Engineer: The target is the preprotein translocase subunit SecB from Clostridium. How does the starting minibinder sit on it?

Target: MKLDKTLYHDIQLKNVQMTGINCYLNEKLDADKKASTPLPLNIELKNGSKVISSTRGISYLKVKIQFEDKNSELFYIEVNYRGLCEAIRPIEKNDMEFYLKIQSVPMLWAYARETVNSVMLKMGLPPIILPAVNINKMIDIMNEGKKNMGE

Starting design: MYFVIEIEVRKNPEISENTIRVNGPITTEEEADKFLEELREEARKAVEEAAERGDDYESQVLPIKVPTSNIEVALAVGFLALEEFLKSRQ

The predicted pose of the binder on its target:
Amino acid sequence: MKLDKTLYHDIQLKNVQMTGINCYLNEKLDADKKASTPLPLNIELKNGSKVISSTRGISYLKVKIQFEDKNSELFYIEVNYRGLCEAIRPIEKNDMEFYLKIQSVPMLWAYARETVNSVMLKMGLPPIILPAVNINKMIDIMNEGKKNMGE
Amino acid sequence: MYFVIEIEVRKNPEISENTIRVNGPITTEEEADKFLEELREEARKAVEEAAERGDDYESQVLPIKVPTSNIEVALAVGFLALEEFLKSRQ
Repeated sequence: MKLDKTLYHDIQLKNVQMTGINCYLNEKLDADKKASTPLPLNIELKNGSKVISSTRGISYLKVKIQFEDKNSELFYIEVNYRGLCEAIRPIEKNDMEFYLKIQSVPMLWAYARETVNSVMLKMGLPPIILPAVNINKMIDIMNEGKKNMGE
Repeated sequence: MYFVIEIEVRKNPEISENTIRVNGPITTEEEADKFLEELREEARKAVEEAAERGDDYESQVLPIKVPTSNIEVALAVGFLALEEFLKSRQ
């Protein structure tokens, strides 16, 4: 498979839908635990894809963020999103699949992050600031660093 | 401080699924190394269990230790690692 930067400009993420949300806050989460050290978080991003045609595909993203302490799940937030991707012109199936798996995920992450932030605020959770991740900029930065380190 | 990232790719003809897990921050390298080894062992067991069930999924797991206290860096490393992993399988 050949990856072409022009291909990425021809494919657009459209029609983004949240397809599910599940969250839980354990009453045992104590306000005094918010005080000092960074809380250990587990963030899981799971993505999938479905190629529909030479110009259309669906990208899926599940994001789960959770905090556990000594085998007690203190909170979790799980959101599910999907997005329709359309190409301006027909492209190879493998190229569409690659876009759906890799390039569409940062855009769906932006939607999921906003939902997670909103739910955390409604839960009254302490100032656990989810990083303002600009995925596109982070990818650009890491791509530049990768050139310097790996090449 | 450290993050431990796990990349998992599962694929069969009908289903393609990728997972990035970001865990941390973890205070010491010793704790991060222990967690990394636990993830490697869990990955080995999962492959064995899938084989016992006769699953036709192909699965690869890549645990990564990242020396940073910045979750944005860890997430970016996770995305880059997934991209490189998928390119290497083409």

Analyst: The binder's second strand pairs with the target strand from L41 to N47, while its second helix rests on target I43, I102, V105, P131 and M142. These structures and all binding effects are model predictions, so experiments might show something different.

Engineer: What does F79L+L80R do in that helix?

Analyst: It is predicted to be tolerated, with no real change, and is not kept. The smaller L79 still touches target V105, while position 80 trades target M142 for I139. New hydrophobic contacts nearby may offset binder E84's lost salt bridge to target K146.

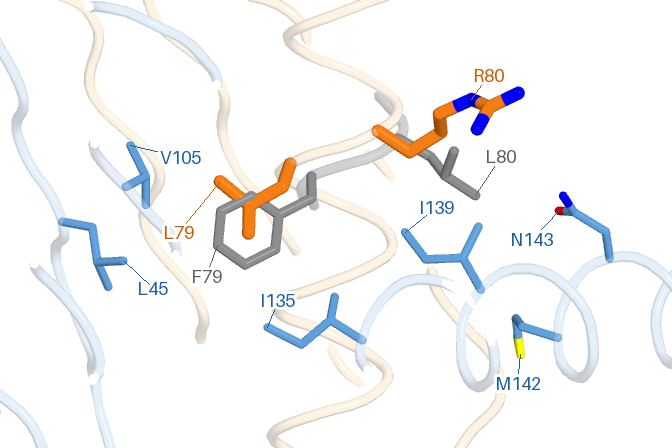
F79L+L80R near target V105, I139 and M142, with old side chains gray, new ones orange and target residues blue. These views use one predicted model apiece and draw its polar contacts as dashes; the description keeps to bonds found in a majority of the models.

Engineer: And E6S, in the first strand?

Analyst: That replacement is expected to help and becomes the best design so far. Neither side chain steadily touches the target, so the effect is presumably indirect. The pose shifts, bringing binder I64 and V66 against target I141.

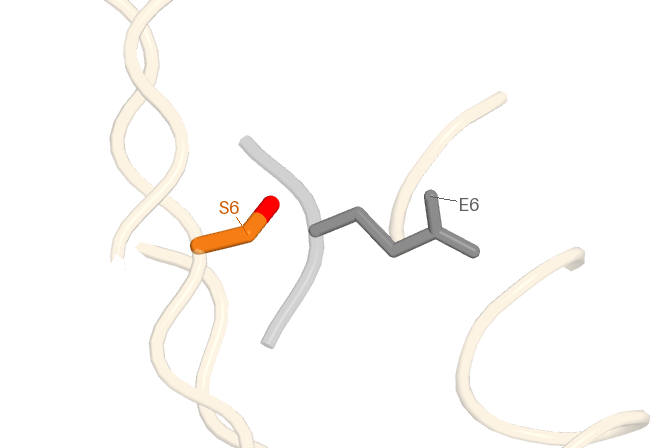
E6S, with no target residue close enough to draw.

Engineer: What about adding N18E+E83D?

Analyst: The pair is a predicted gain and carries forward. In the pairing strand, E18 keeps the backbone hydrogen bond to target N47 and adds a salt bridge to target K101. The shorter D83 leaves target I102, and the pose shifts so that binder E17 meets target Y60. Charge pairing may contribute, but neither replacement is isolated.

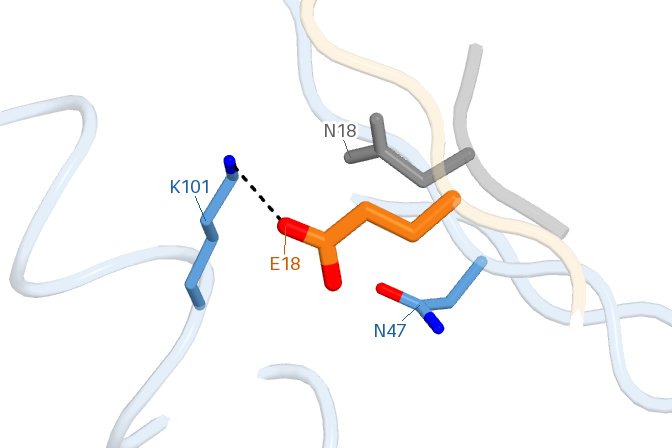
N18E beside target N47 and K101.

Engineer: Suppose that charge is reversed, in E18K+L86M?

Analyst: This is computed to be unfavorable. K18 hydrogen-bonds to target N47 and the backbone of K101, but the salt bridge is gone, and two neighboring lysines may repel. Helix position 86 has no steady contact either way.

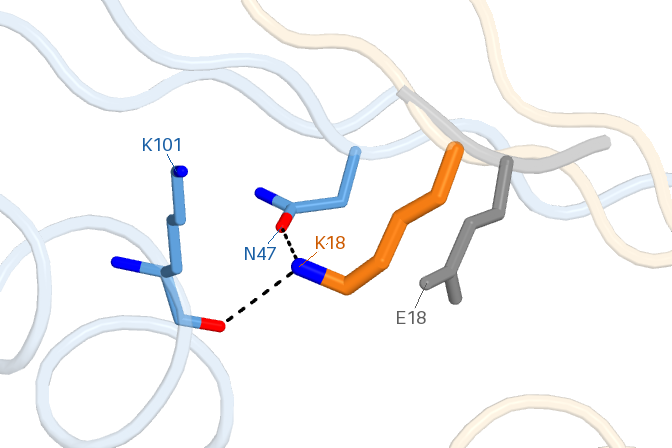
E18K beside target N47 and K101.

Engineer: How does E17F+D83H compare with the best design so far?

Analyst: It is expected to hurt. Binder E17 lies against target K46, G48 and Y60 and hydrogen-bonds to Y60. Phenylalanine cannot make that bond and retains only K46. H83 reaches target I102 in a shifted pose, apparently without compensating.

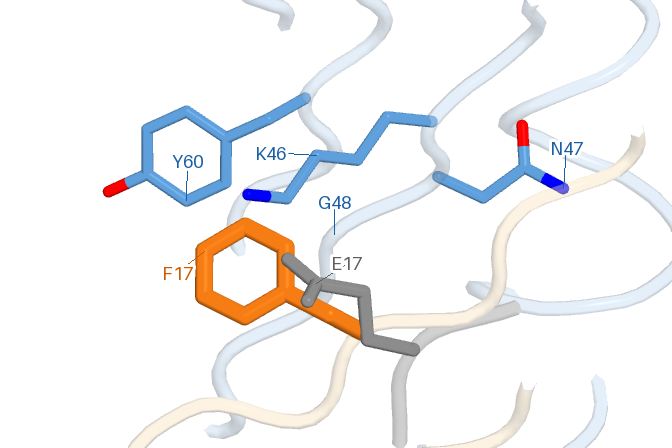
E17F near target K46, G48 and Y60.

Engineer: And I15L+R21W, both in the pairing strand?

Analyst: A large loss is predicted. W21 still lies against target E44 but gives up arginine's salt bridge, a plausible cost. Position 15 also moves from target K50 to Y60, while binder E17 loses its packing on Y60, so either replacement could be responsible.

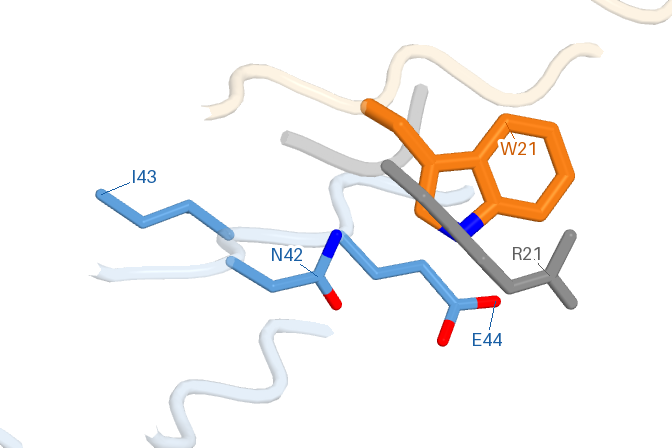
R21W beside target N42, I43 and E44.

Engineer: What happens with E14D+E72Q?

Analyst: This variant is predicted to be advantageous and becomes the best design so far. In the loop before the pairing strand, E14 only grazes the target, whereas D14 forms a backbone hydrogen bond with target V51 and a salt bridge to K93. Helix residue Q72 stays against target I129 but loses a hydrogen bond to its backbone. The shorter acid probably fits the loop better, though the two changes come together.

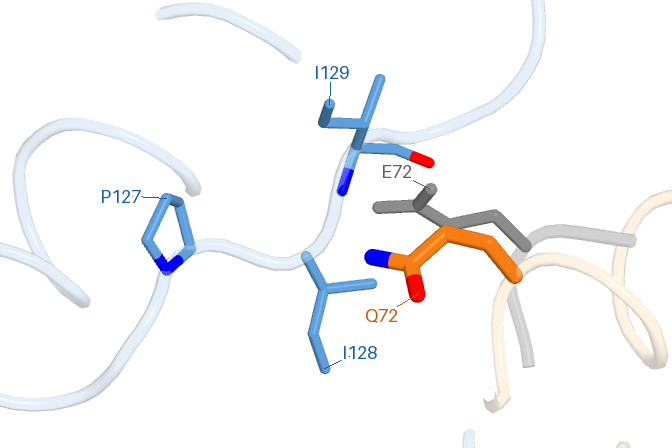
E72Q beside target P127, I128 and I129.

Engineer: From there, what about E17A+L80V?

Analyst: It is computed to be strongly unfavorable. V80 nestles against target M138, I139 and M142, where leucine makes little contact. However, alanine gives up E17's hold on target K46 and Y60, and binder D14 loses both its bonds. Extra helix packing seems a poor exchange for those.

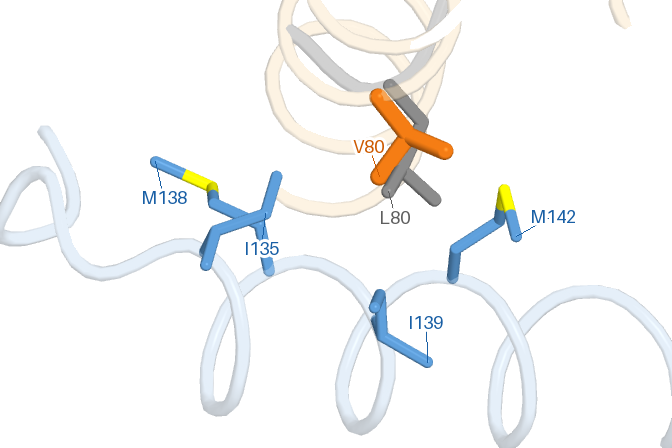
L80V near target M138, I139 and M142, with the old binder laid onto the new pose.

Engineer: Does N23W+L75I change anything?

Analyst: It is predicted to be tolerated, with no advantage, and is not adopted. In the strand, W23 retains a hydrogen bond to target N42 and adds packing there. In the helix, I75 keeps target P131 but loses I43. These small changes may cancel.

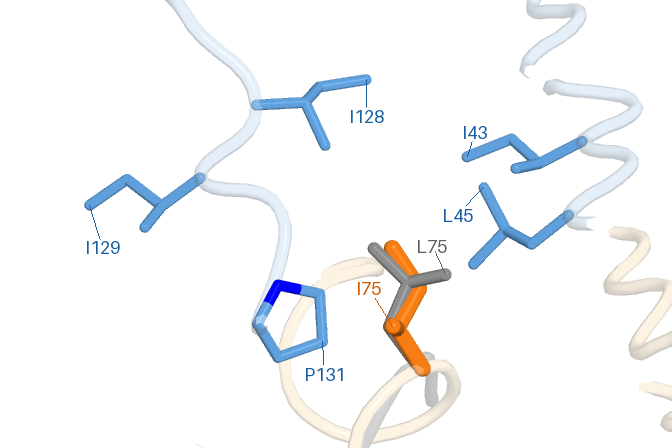
L75I near target I43 and P131.

Engineer: And V22I+S69F?

Analyst: The computed effect is about neutral, so the best design so far stands. I22 preserves the backbone bond to target I43, as suits another strand-friendly branched residue. Loop position 69 swaps target P38 for L41.

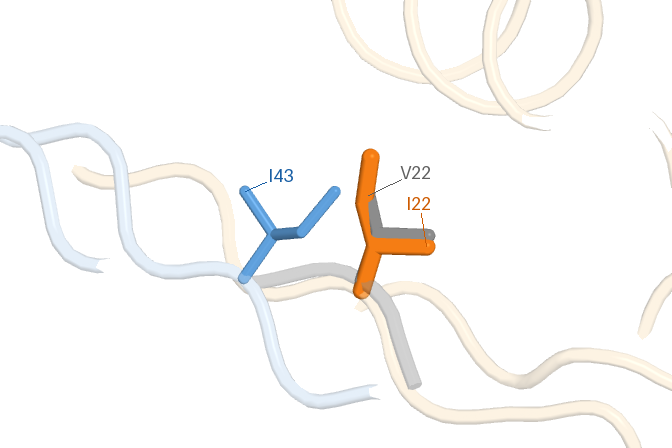
V22I beside target I43.

Engineer: What about E17S+E18N?

Analyst: That is expected to hurt badly. N18 keeps the backbone bond to target N47, but the short S17 touches only target K46, losing G48 and Y60. Binder P13 and D14 also release target K93, and D14 releases V51, suggesting that this end of the strand needs E17's support.

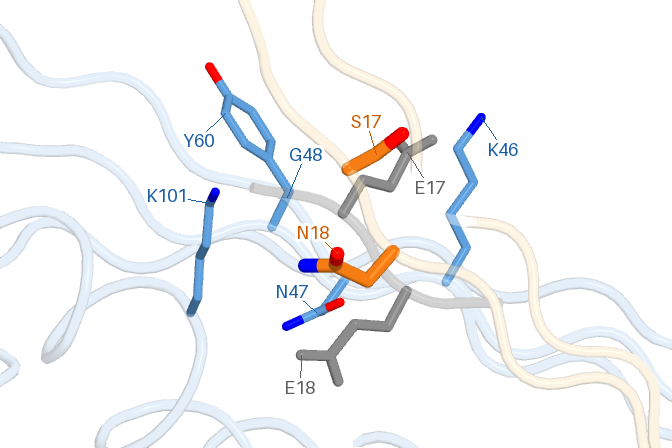
E17S+E18N near target K46, N47, Y60 and K101.

Engineer: How does T19Y+G24I fare along the strand?

Analyst: It is predicted to be very damaging. Y19 gains a hydrogen bond to target E44 but loses threonine's contact with K46. I24 keeps the backbone bond to target L41 and adds packing against L41 and I43. Yet the pose shifts and the binder's P13 and D14 bonds vanish, so the added bulk may displace the strand.

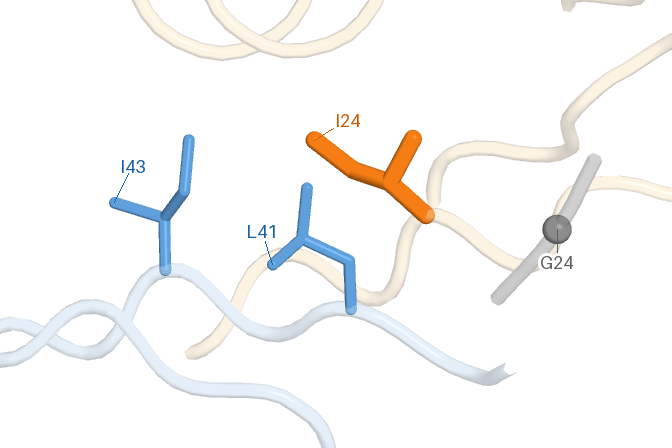
G24I beside target L41 and I43, with the old binder laid onto the new pose.

Engineer: And E17S+T19K?

Analyst: This is a large predicted loss, and no reliable pose emerges, so new contacts cannot be described. Both original residues touch target K46. Removing an acid and adding a lysine beside it could plausibly cause repulsion.

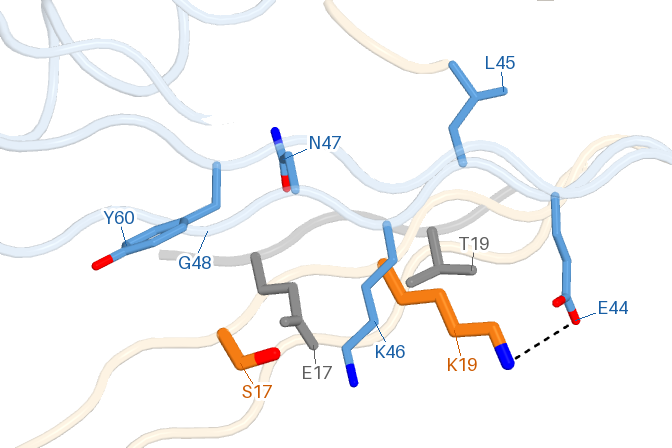
E17S+T19K near target E44, K46 and Y60.

Engineer: What does N23T+G24M do?

Analyst: It is computed to be highly unfavorable. T23 loses the hydrogen bond to target N42, while M24 keeps its backbone bond and leans on target L41. Again the pose shifts and binder P13 and D14 lose their bonds. Both variants that enlarge G24 behave this way, hinting that glycine fits best, although each has another replacement.

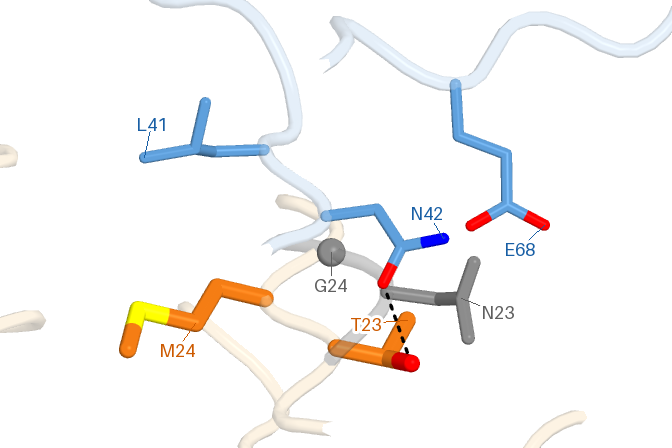
N23T+G24M near target L41, N42 and E68.

Engineer: What about D14N+Q72K?

Analyst: The pair is expected to hurt. N14, similar in size but uncharged, loses both the salt bridge to target K93 and the backbone bond to V51. That suggests charge helps seat the loop, but K72 also loosens from target I129 and may share the cost.

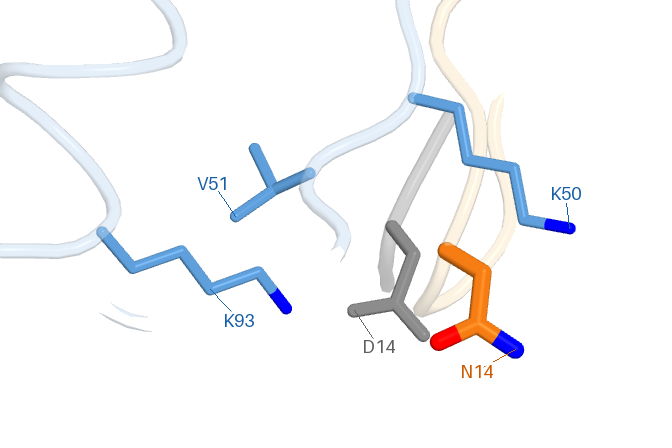
D14N near target K50, V51 and K93.

Engineer: And P25V+L75F?

Analyst: It is predicted to be damaging. Just past the strand, V25 packs against target P38, L39 and P40, which proline only brushes. Binder F75 trades target P131 for a hydrophobic cluster including L41, I65 and I128. But the pose shifts and the binder's P13 and D14 bonds disappear, perhaps outweighing that packing.

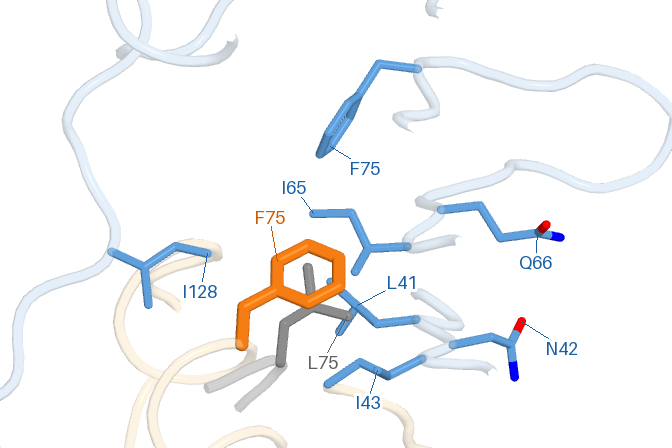
L75F among target L41, I43, I65 and I128, with the old binder laid onto the new pose.

Engineer: Which design is best overall?

Analyst: The one carrying E6S+E14D+N18E+E72Q+E83D, a large predicted gain over the start, with a confidently modelled interface.

Final design: MYFVISIEVRKNPDISEETIRVNGPITTEEEADKFLEELREEARKAVEEAAERGDDYESQVLPIKVPTSNIQVALAVGFLALDEFLKSRQ

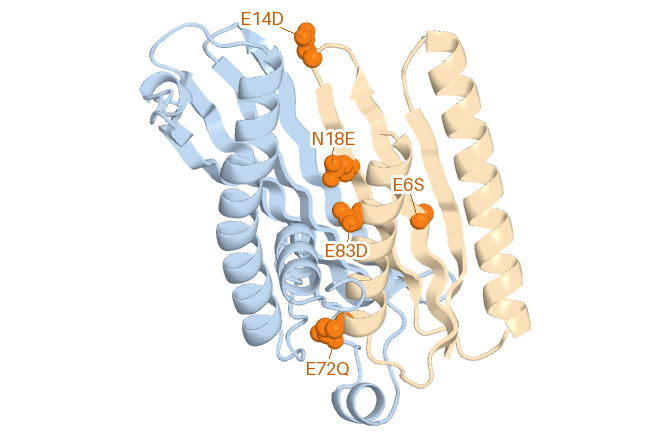
The final complex, with the target pale blue, the binder pale orange and side chains that differ from the start as orange spheres.

Engineer: So what does this target want from a binder?

Analyst: The predictions favor an extended strand pairing, with binder positions 14, 16, 18, 20, 22 and 24 bonding to the backbone of target V51, S49, N47, L45, I43 and L41. They favor a short acid at binder 14 for target K93, glutamate at 17 for K46 and Y60, and arginine at 21 for E44. Glutamate also suits binder 18, though its salt bridge to target K101 does not persist. On the helix, hydrophobic I71, L75 and F79 cover target L41, I43, L45, W109 and P131.

The predictions argue against lysine at binder 18 or 19, losing E17, and bulk at 24, although those lessons all come from paired replacements. Added hydrophobic packing is not favored when it comes with losing the loop's hold on target V51 and K93.